# Nanobody mutants against a bacterial probable Fe(2+)-trafficking protein

Target, probable Fe(2+)-trafficking protein: MSNKVICRKYKEELDGMDKPPFPGPKGEDLFKNVSQKAWDEWLEHQKMLINEGQLNLADRESRNWLNKQMELFLSGEDYAKPSGYRPSE

Starting nanobody, numbered sequentially along the chain: QVQLVESGGGSVQAGGSLRLSCAASGYSIISLQMAWFRQAPGKGDERVAVIYSLVGRTNYADSVKGRFTISQDNAKNTVYLQMNSLKPEDTALYYCASLGLYSDTDEYDNWGQGTQVTVSS

Modelled complex:
């Protein structure tokens, strides 16, 4: 039986990753809380961001920006979404 | 835990070739920036090659450009450094490192212990 997590992005139980996506506390947090599905989608999105932005990951500013995009993408709250699609009642 | 384990070092005569491997375990390296560093006796660290395989980008130090090639096999979670036309000046401890998106610092997050390369005249 594959590991299940309550995916941070989709807010439901989904298959988790086989191993942490990178070392350290943040990688462990993602491993426990992000589905393989959400991670694979992030990898494709990350390719786009890096290619379009011509990012140099040795540059701290570029890494900080990309890390922020990862957190937004995987949070389940897309505050980069245009205009309020989620009106309060 | 992440472990980066280098292999393929050794002694070779000038003009020779070696291929180094850096196998990662415990974590995926597909979305990480991977690098080879070297430390020669009495000198500081030099980053000789960098790869970000997700988008196929590489960069090389001027001292090795045209002679060294970095590559990555994501299925094997392994980074390689092909070293051709070796010179005595290339004698050093070679080690790999990873740079993750998660770090709050500018420094590489995980380091191998290295493999010795010795190039004799």
């Amino acid at each position: 039986m594959s590991n299940k997590v309550i995916c941070r992005k989709y807010k439901e139980e989904l298959d988790g990753m086989d191993k942490p996506p990178f070392p350290g506390p943040k990688g462990e947090d993602l491993f426990k809380n992000v589905s393989q599905k959400a991670w694979d989608e992030w990898l494709e999105h990350q390719k786009m961001l890096i290619n379009e932005g011509q990012l140099n990951l040795a540059d701290r500013e570029s890494r900080n920006w990309l890390n922020k995009q990862m957190e937004l993408f995987l949070s389940g709250e897309d505050y980069a979404k245009p205009s309020g699609y989620r009106p309060s009642e | 835990q992440v472990q980066l384990v280098e292999s393929g070092g050794g002694s070779v005569q000038a003009g020779g070739s070696l291929r180094l491997s850096c196998a990662a375990s415990g974590y995926s390296i597909i979305s990480l920036q991977m690098a080879w560093f070297r430390q020669a006796p009495g000198k500081g660290d030099e980053r000789v090659a960098v790869i970000y395989s997700l988008v196929g980008r590489t960069n090389y130090a001027d001292s090795v450009k045209g002679r060294f090639t970095i590559s990555q096999d994501n299925a094997k979670n392994t980074v390689y450094l092909q070293m051709n036309s070796l010179k005595p000046e290339d004698t050093a401890l070679y080690y790999c490192a990873s740079l993750g998106l998660y770090s709050d610092t500018d420094e590489y997050d995980n380091w191998g212990q290295g493999t010795q390369v010795t190039v004799s005249s």

All structures and binding effects described here come from computation rather than measurement.

## 1. Y27W

With Y27W in CDR1, the binder's predicted hold on the target loosens. Y27 lies against target P20, F22 and P23, whose rings suit an aromatic partner, whereas W27 keeps only the last two. Binder R57 and Y102 gain contacts, but Y52 loses its hydrogen bond to target Q46 and its packing with target I50. The larger indole may shift how the binder sits.

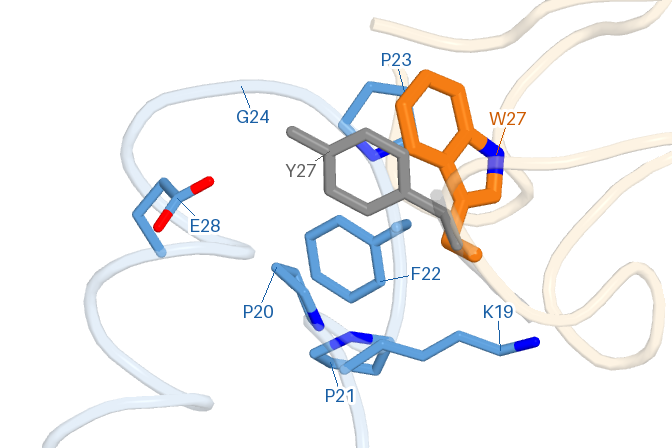
Y27W near target P20, F22 and P23, with the old side chain gray, the new one orange and target residues blue. Only one of the repeated predictions is pictured each time, with dashes for its possible hydrogen bonds; a bond that most other predictions lack is treated as absent in the text.

## 2. G26F+L54N

The binder bearing G26F+L54N is predicted to underperform the parent sequence. G26 in CDR1 only grazes target K19 and P20, while L54 in CDR2 rests on the helical target residues Q46 and K47. The mutant cannot be placed reliably. Lost glycine flexibility or lost nonpolar packing could each be responsible.

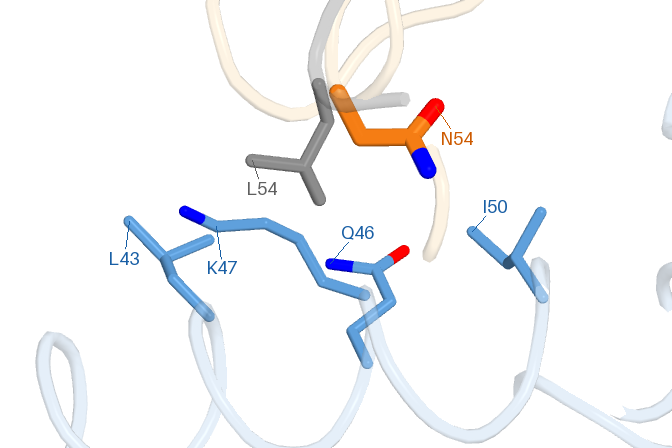
L54N, overlaid on the parent pose, near target L43, Q46, K47 and I50.

## 3. Y27I+L54W

Against the target, the Y27I+L54W mutant is expected to perform far worse than the parent sequence. It removes the aromatic ring facing target P20, F22 and P23 and puts a much larger side chain where leucine meets target Q46 and K47. No dependable structure emerges, and the two effects cannot be separated.

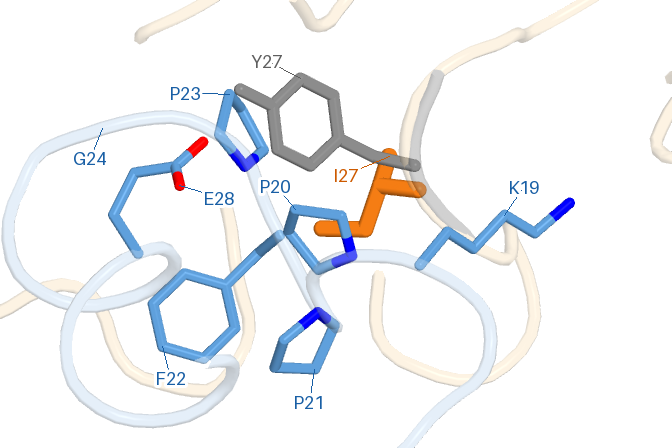
Y27I, overlaid on the parent pose, near target P20, F22 and P23.

## 4. I30T

With I30T in CDR1, the modelled hold on the target loosens. I30 makes only glancing contact with target L43, and the placement of the mutant, with its smaller, more polar threonine, is uncertain. So marginal a contact does not explain the decline.

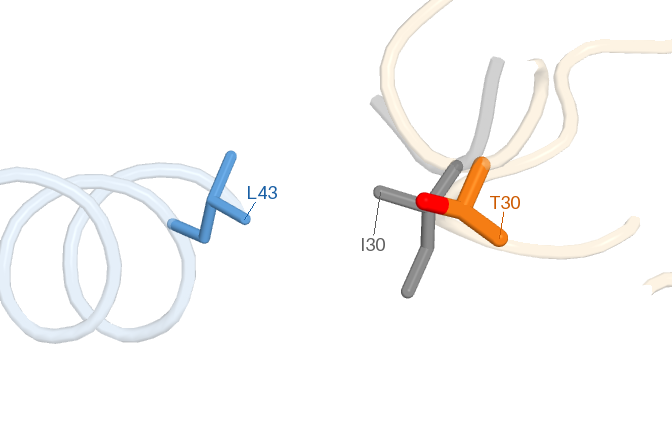
I30T beside target L43.

## 5. Y52H+T105P

The binder bearing Y52H+T105P is predicted to outperform the parent sequence and replaces it. In CDR2, H52 retains tyrosine's contact with target L57 but gives up target I50 and the hydrogen bond to target Q46. In CDR3, P105 exchanges threonine's backbone hydrogen bond to target R63 for packing against target A58, R60 and R63.

The backbones of binder G100 and S103 now bond to target R63, and binder S28 meets target K19, although binder D106 loses its salt bridges to both arginines. Proline may stiffen CDR3 in a favorable shape, but neither mutation is tested alone.

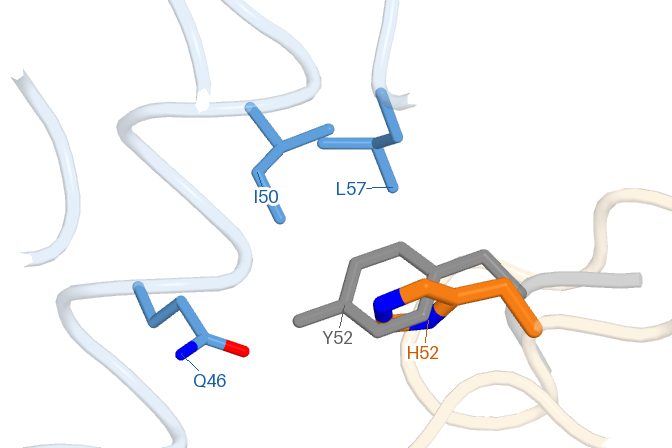
Y52H near target Q46, I50 and L57.

## 6. G100H

Against the target, the G100H mutant is computed to perform worse than the parent sequence. This CDR3 position keeps its backbone hydrogen bond to target R63 and adds packing with target F22, while binder R57 gains a hydrogen bond to target N51. These gains leave the poorer outcome unexplained.

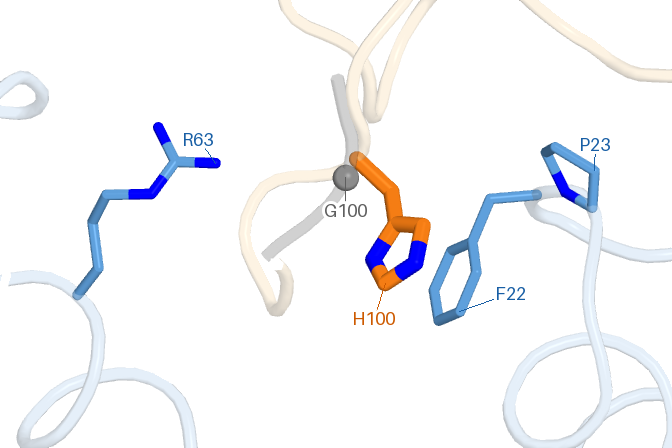
G100H near target F22, P23 and R63.

## 7. G100Y+P105M

With G100Y+P105M, the predicted hold loosens sharply. A bulky ring replaces the glycine whose backbone bonds to target R63, and a flexible chain replaces the proline lying against target A58, R60 and R63. Either could disturb the shape of CDR3, though there is no trustworthy model to show it.

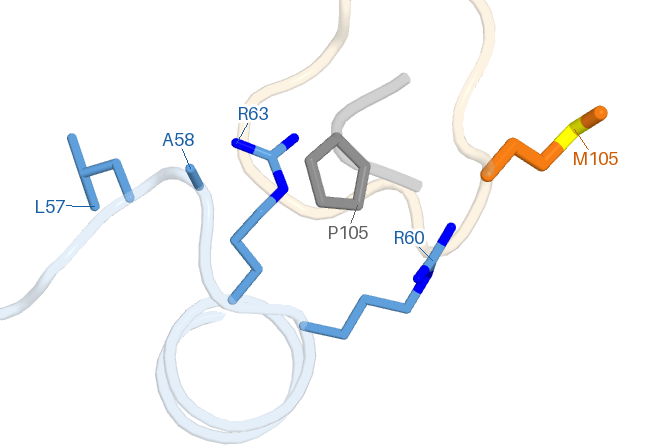
P105M, superimposed on the parent pose, near target L57, A58, R60 and R63.

## 8. Y27W

The binder bearing Y27W, now alongside Y52H+T105P, is predicted to underperform the parent sequence by a wide margin. Y27 still covers target P20, F22 and P23 in the parent, while the mutant has no well-defined binding mode. A decline in both backgrounds suggests that tryptophan fits this loop poorly.

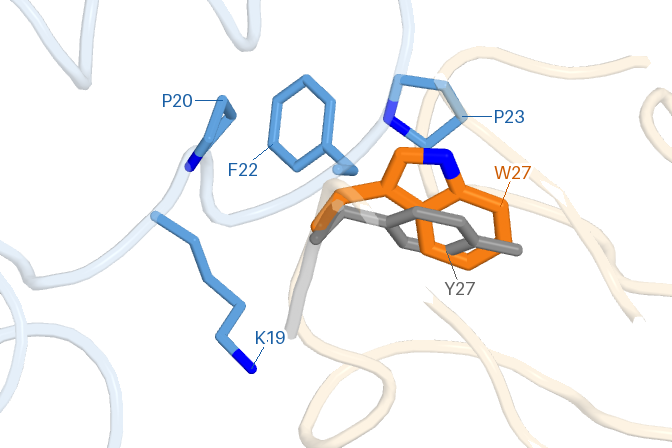
Y27W near target K19, P20, F22 and P23.

## 9. G100I+S103K

Against the target, the G100I+S103K mutant is expected to fare far worse than the parent sequence. Both original CDR3 residues bond to target R63 through their backbones. The mutant's geometry is unresolved, but branched isoleucine might strain the loop, and lysine might be repelled by the arginine.

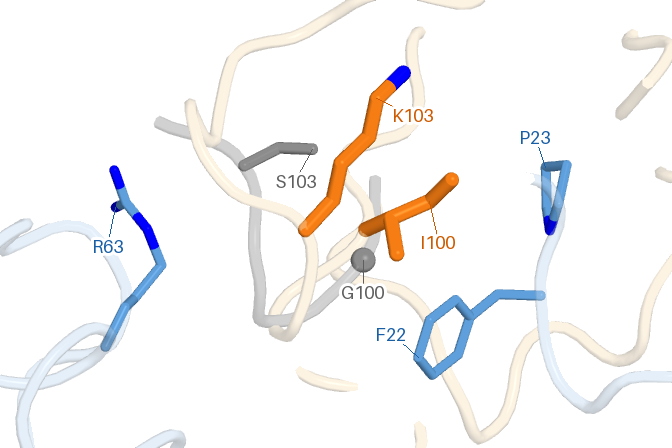
G100I+S103K near target F22, P23 and R63.

## 10. D109Q

With D109Q in CDR3, the computed hold loosens. D109 brushes target P23, whereas Q109 has no persistent partner on the target. Binder S28 gains contact with target P21, but binder Y102 and D104 lose target K26 and R60, respectively. Removing the charge may therefore act indirectly, through the arrangement of CDR3.

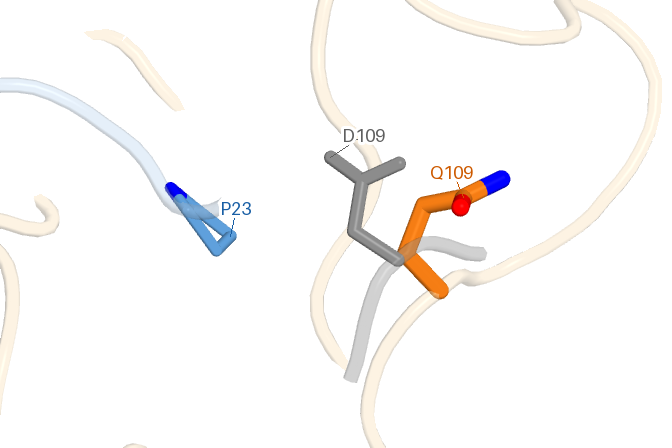
D109Q beside target P23.

## 11. H52L

The binder bearing H52L is predicted to fall far short of the parent sequence. H52 sits against target L57, seemingly a good partner for leucine, yet the mutant cannot be positioned with confidence. Since tyrosine and histidine both make this contact, a flat ring with a polar group may matter more than hydrophobicity alone.

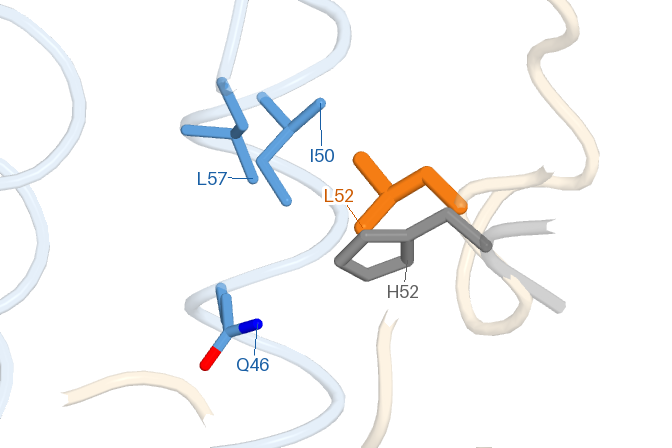
H52L near target Q46, I50 and L57.

## 12. Y27F+L99Q

Against the target, the Y27F+L99Q mutant is predicted to perform on par with the parent sequence, which is retained. F27 keeps target F22 and P23 but not P20, and Q99 in CDR3 hydrogen-bonds to target R63 where leucine packs against it.

Binder V2 gains target P23 and binder Y102 bonds to target W42 and Q46. Meanwhile, binder L54 leaves target Q46 and K47, and binder L101 loses its backbone bond to target N67. The gains and losses may offset each other.

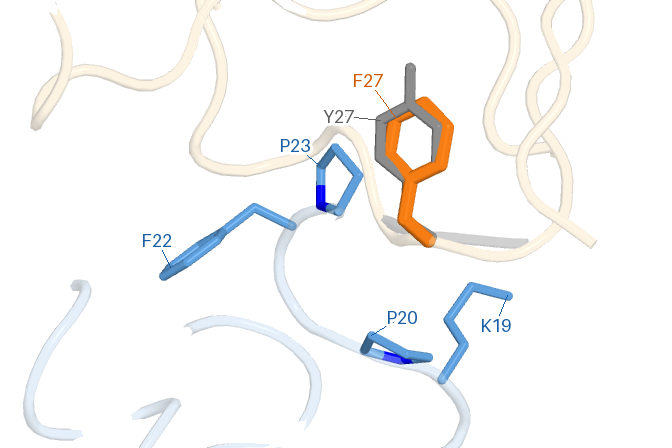
Y27F near target K19, P20, F22 and P23.

## 13. G26V+L32R

With G26V+L32R in CDR1, the modelled hold loosens greatly. G26 scarcely reaches target P20, while L32 makes a nonpolar contact with target F22. No reliable complex is obtained. Burying a charge at that contact could be costly, as could restricting the backbone with valine.

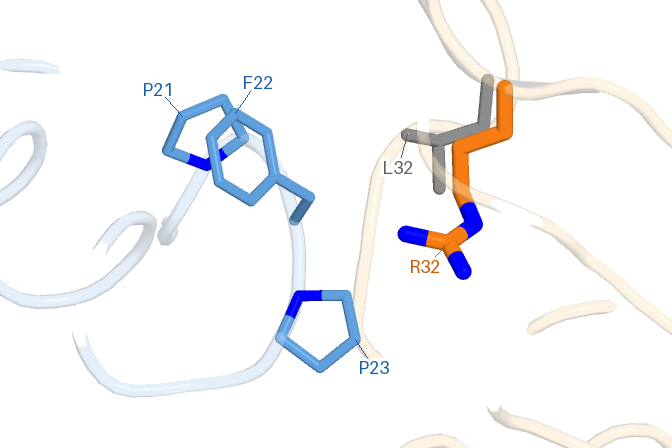
L32R near target P21, F22 and P23.

## 14. I30T

The binder bearing I30T, now alongside Y52H+T105P, is predicted to outperform the parent sequence and is carried forward. In this background I30 presses against target L43, and threonine reduces that to a light touch. Binder V2 gains target P23, and binder L101 gains target F22 and N67. The smaller residue may let the binder settle differently, but the decline in mutant 4 indicates that the benefit depends on the background.

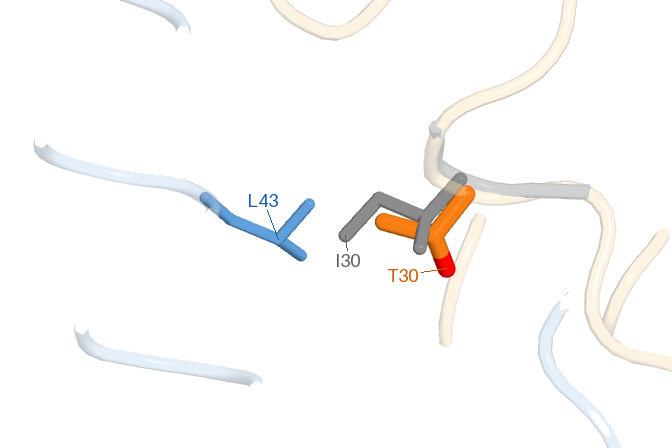
I30T next to target L43.

## 15. G26N+P105T

Against the target, the G26N+P105T mutant is computed to perform far worse than the parent sequence. It replaces the glycine at the edge of target P20 and removes the proline that meets target A58, R60 and R63. Its own contacts are uncertain. Both mutations alter backbone preferences, so either loop could be affected.

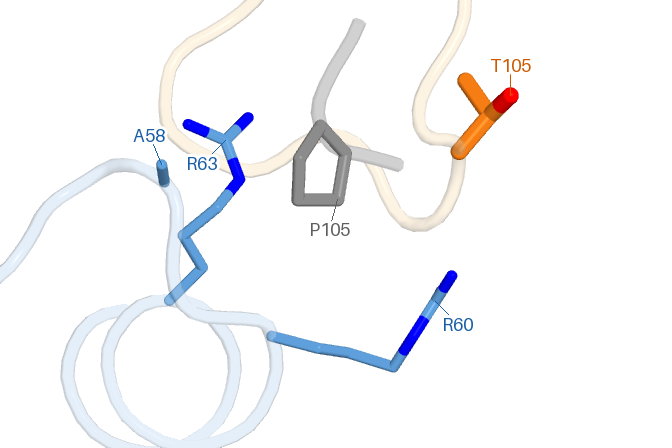
P105T, overlaid on the parent pose, near target A58, R60 and R63.

## 16. Y27K+L32H

With Y27K+L32H, the expected hold loosens severely. Binder Y27 and L32 both lie against target F22, with Y27 also covering target P20 and P23. The mutant yields no convincing arrangement, and its charged or more polar side chains plausibly match this nonpolar patch less well.

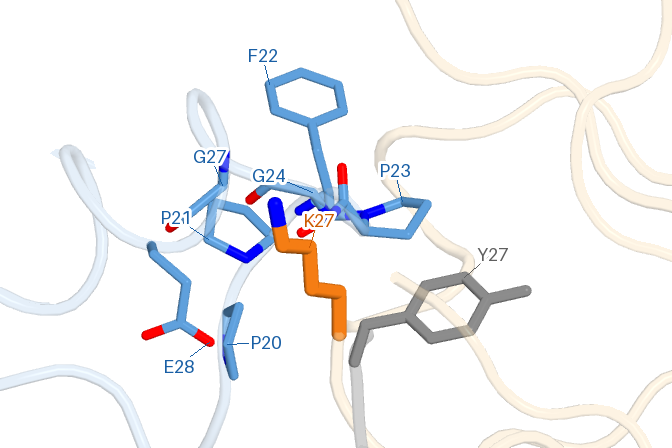
Y27K, superimposed on the parent pose, near target P20, F22, P23 and E28.

## 17. S28T+G100H

The binder bearing S28T+G100H is predicted to outperform the parent sequence, and both mutations are kept. T28 in CDR1 preserves the backbone-to-backbone hydrogen bond with target P20 but loses serine's contact with target K19. H100 maintains the backbone bond to target R63 and sets its ring against target F22.

Binder S31 gains target L43, and binder Y102 gains packing and a hydrogen bond with target W42. Binder L101 gives up target F22 and its backbone bonds to target R63 and N67. Because G100H alone is unfavorable in mutant 6, the gain may reflect S28T, the inherited I30T or their interplay with histidine.

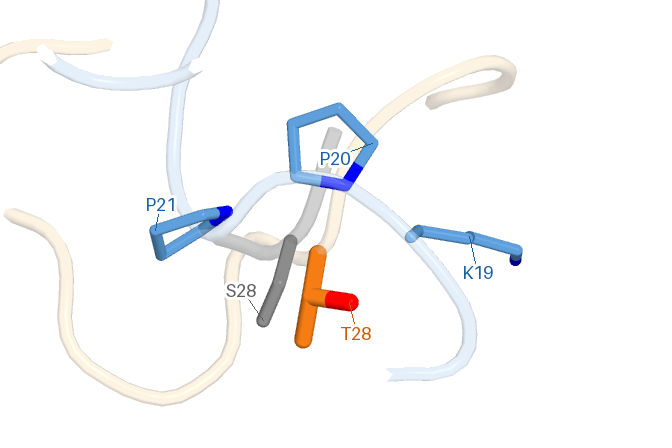
S28T near target K19, P20 and P21.

## Final design and target preferences

The best design carries S28T+I30T+Y52H+G100H+T105P. It is predicted to bind far better than the starting nanobody, with a confidently modelled interface.

Final sequence: QVQLVESGGGSVQAGGSLRLSCAASGYTITSLQMAWFRQAPGKGDERVAVIHSLVGRTNYADSVKGRFTISQDNAKNTVYLQMNSLKPEDTALYYCASLHLYSDPDEYDNWGQGTQVTVSS

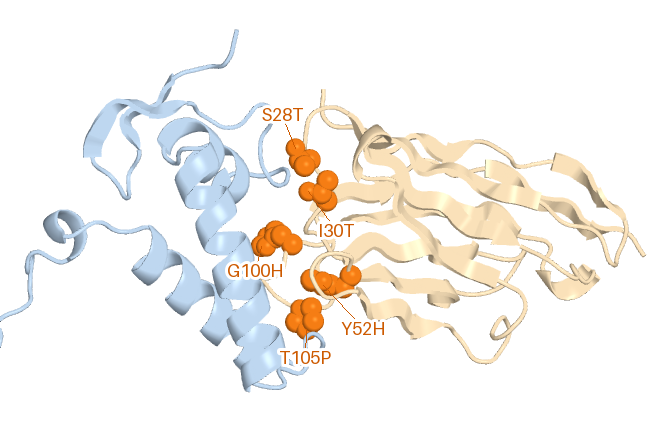
The final complex, with the target pale blue, the binder pale orange and side chains that differ from the start as orange spheres.

At the target loop containing P20, F22 and P23, the predictions favor aromatic and nonpolar cover from binder Y27 and L32, supported by a backbone hydrogen bond from position 28. Phenylalanine at 27 is tolerated alongside L99Q. Along the target helices, binder L54 and V55 supply aliphatic packing, while binder Y102, never varied, reaches target W39, W42, Q46, L66, N67 and M70. A ring at binder position 52 appears to suit target L57.

Around target R60 and R63, the models favor a CDR3 with proline at 105, backbone hydrogen bonds from positions 100 and 103, and a salt bridge from D104. Binder T30 and H100 appear in improved designs only in particular backgrounds, so a rejected mutation can merit retesting once the parent sequence changes.

The predictions disfavor tryptophan at binder position 27, leucine at 52 and glutamine at 109. On the weaker evidence of paired mutations, they also argue against replacing binder G26, L54 or P105, placing tyrosine or isoleucine at 100, or introducing positive charge at 27, 32 or 103.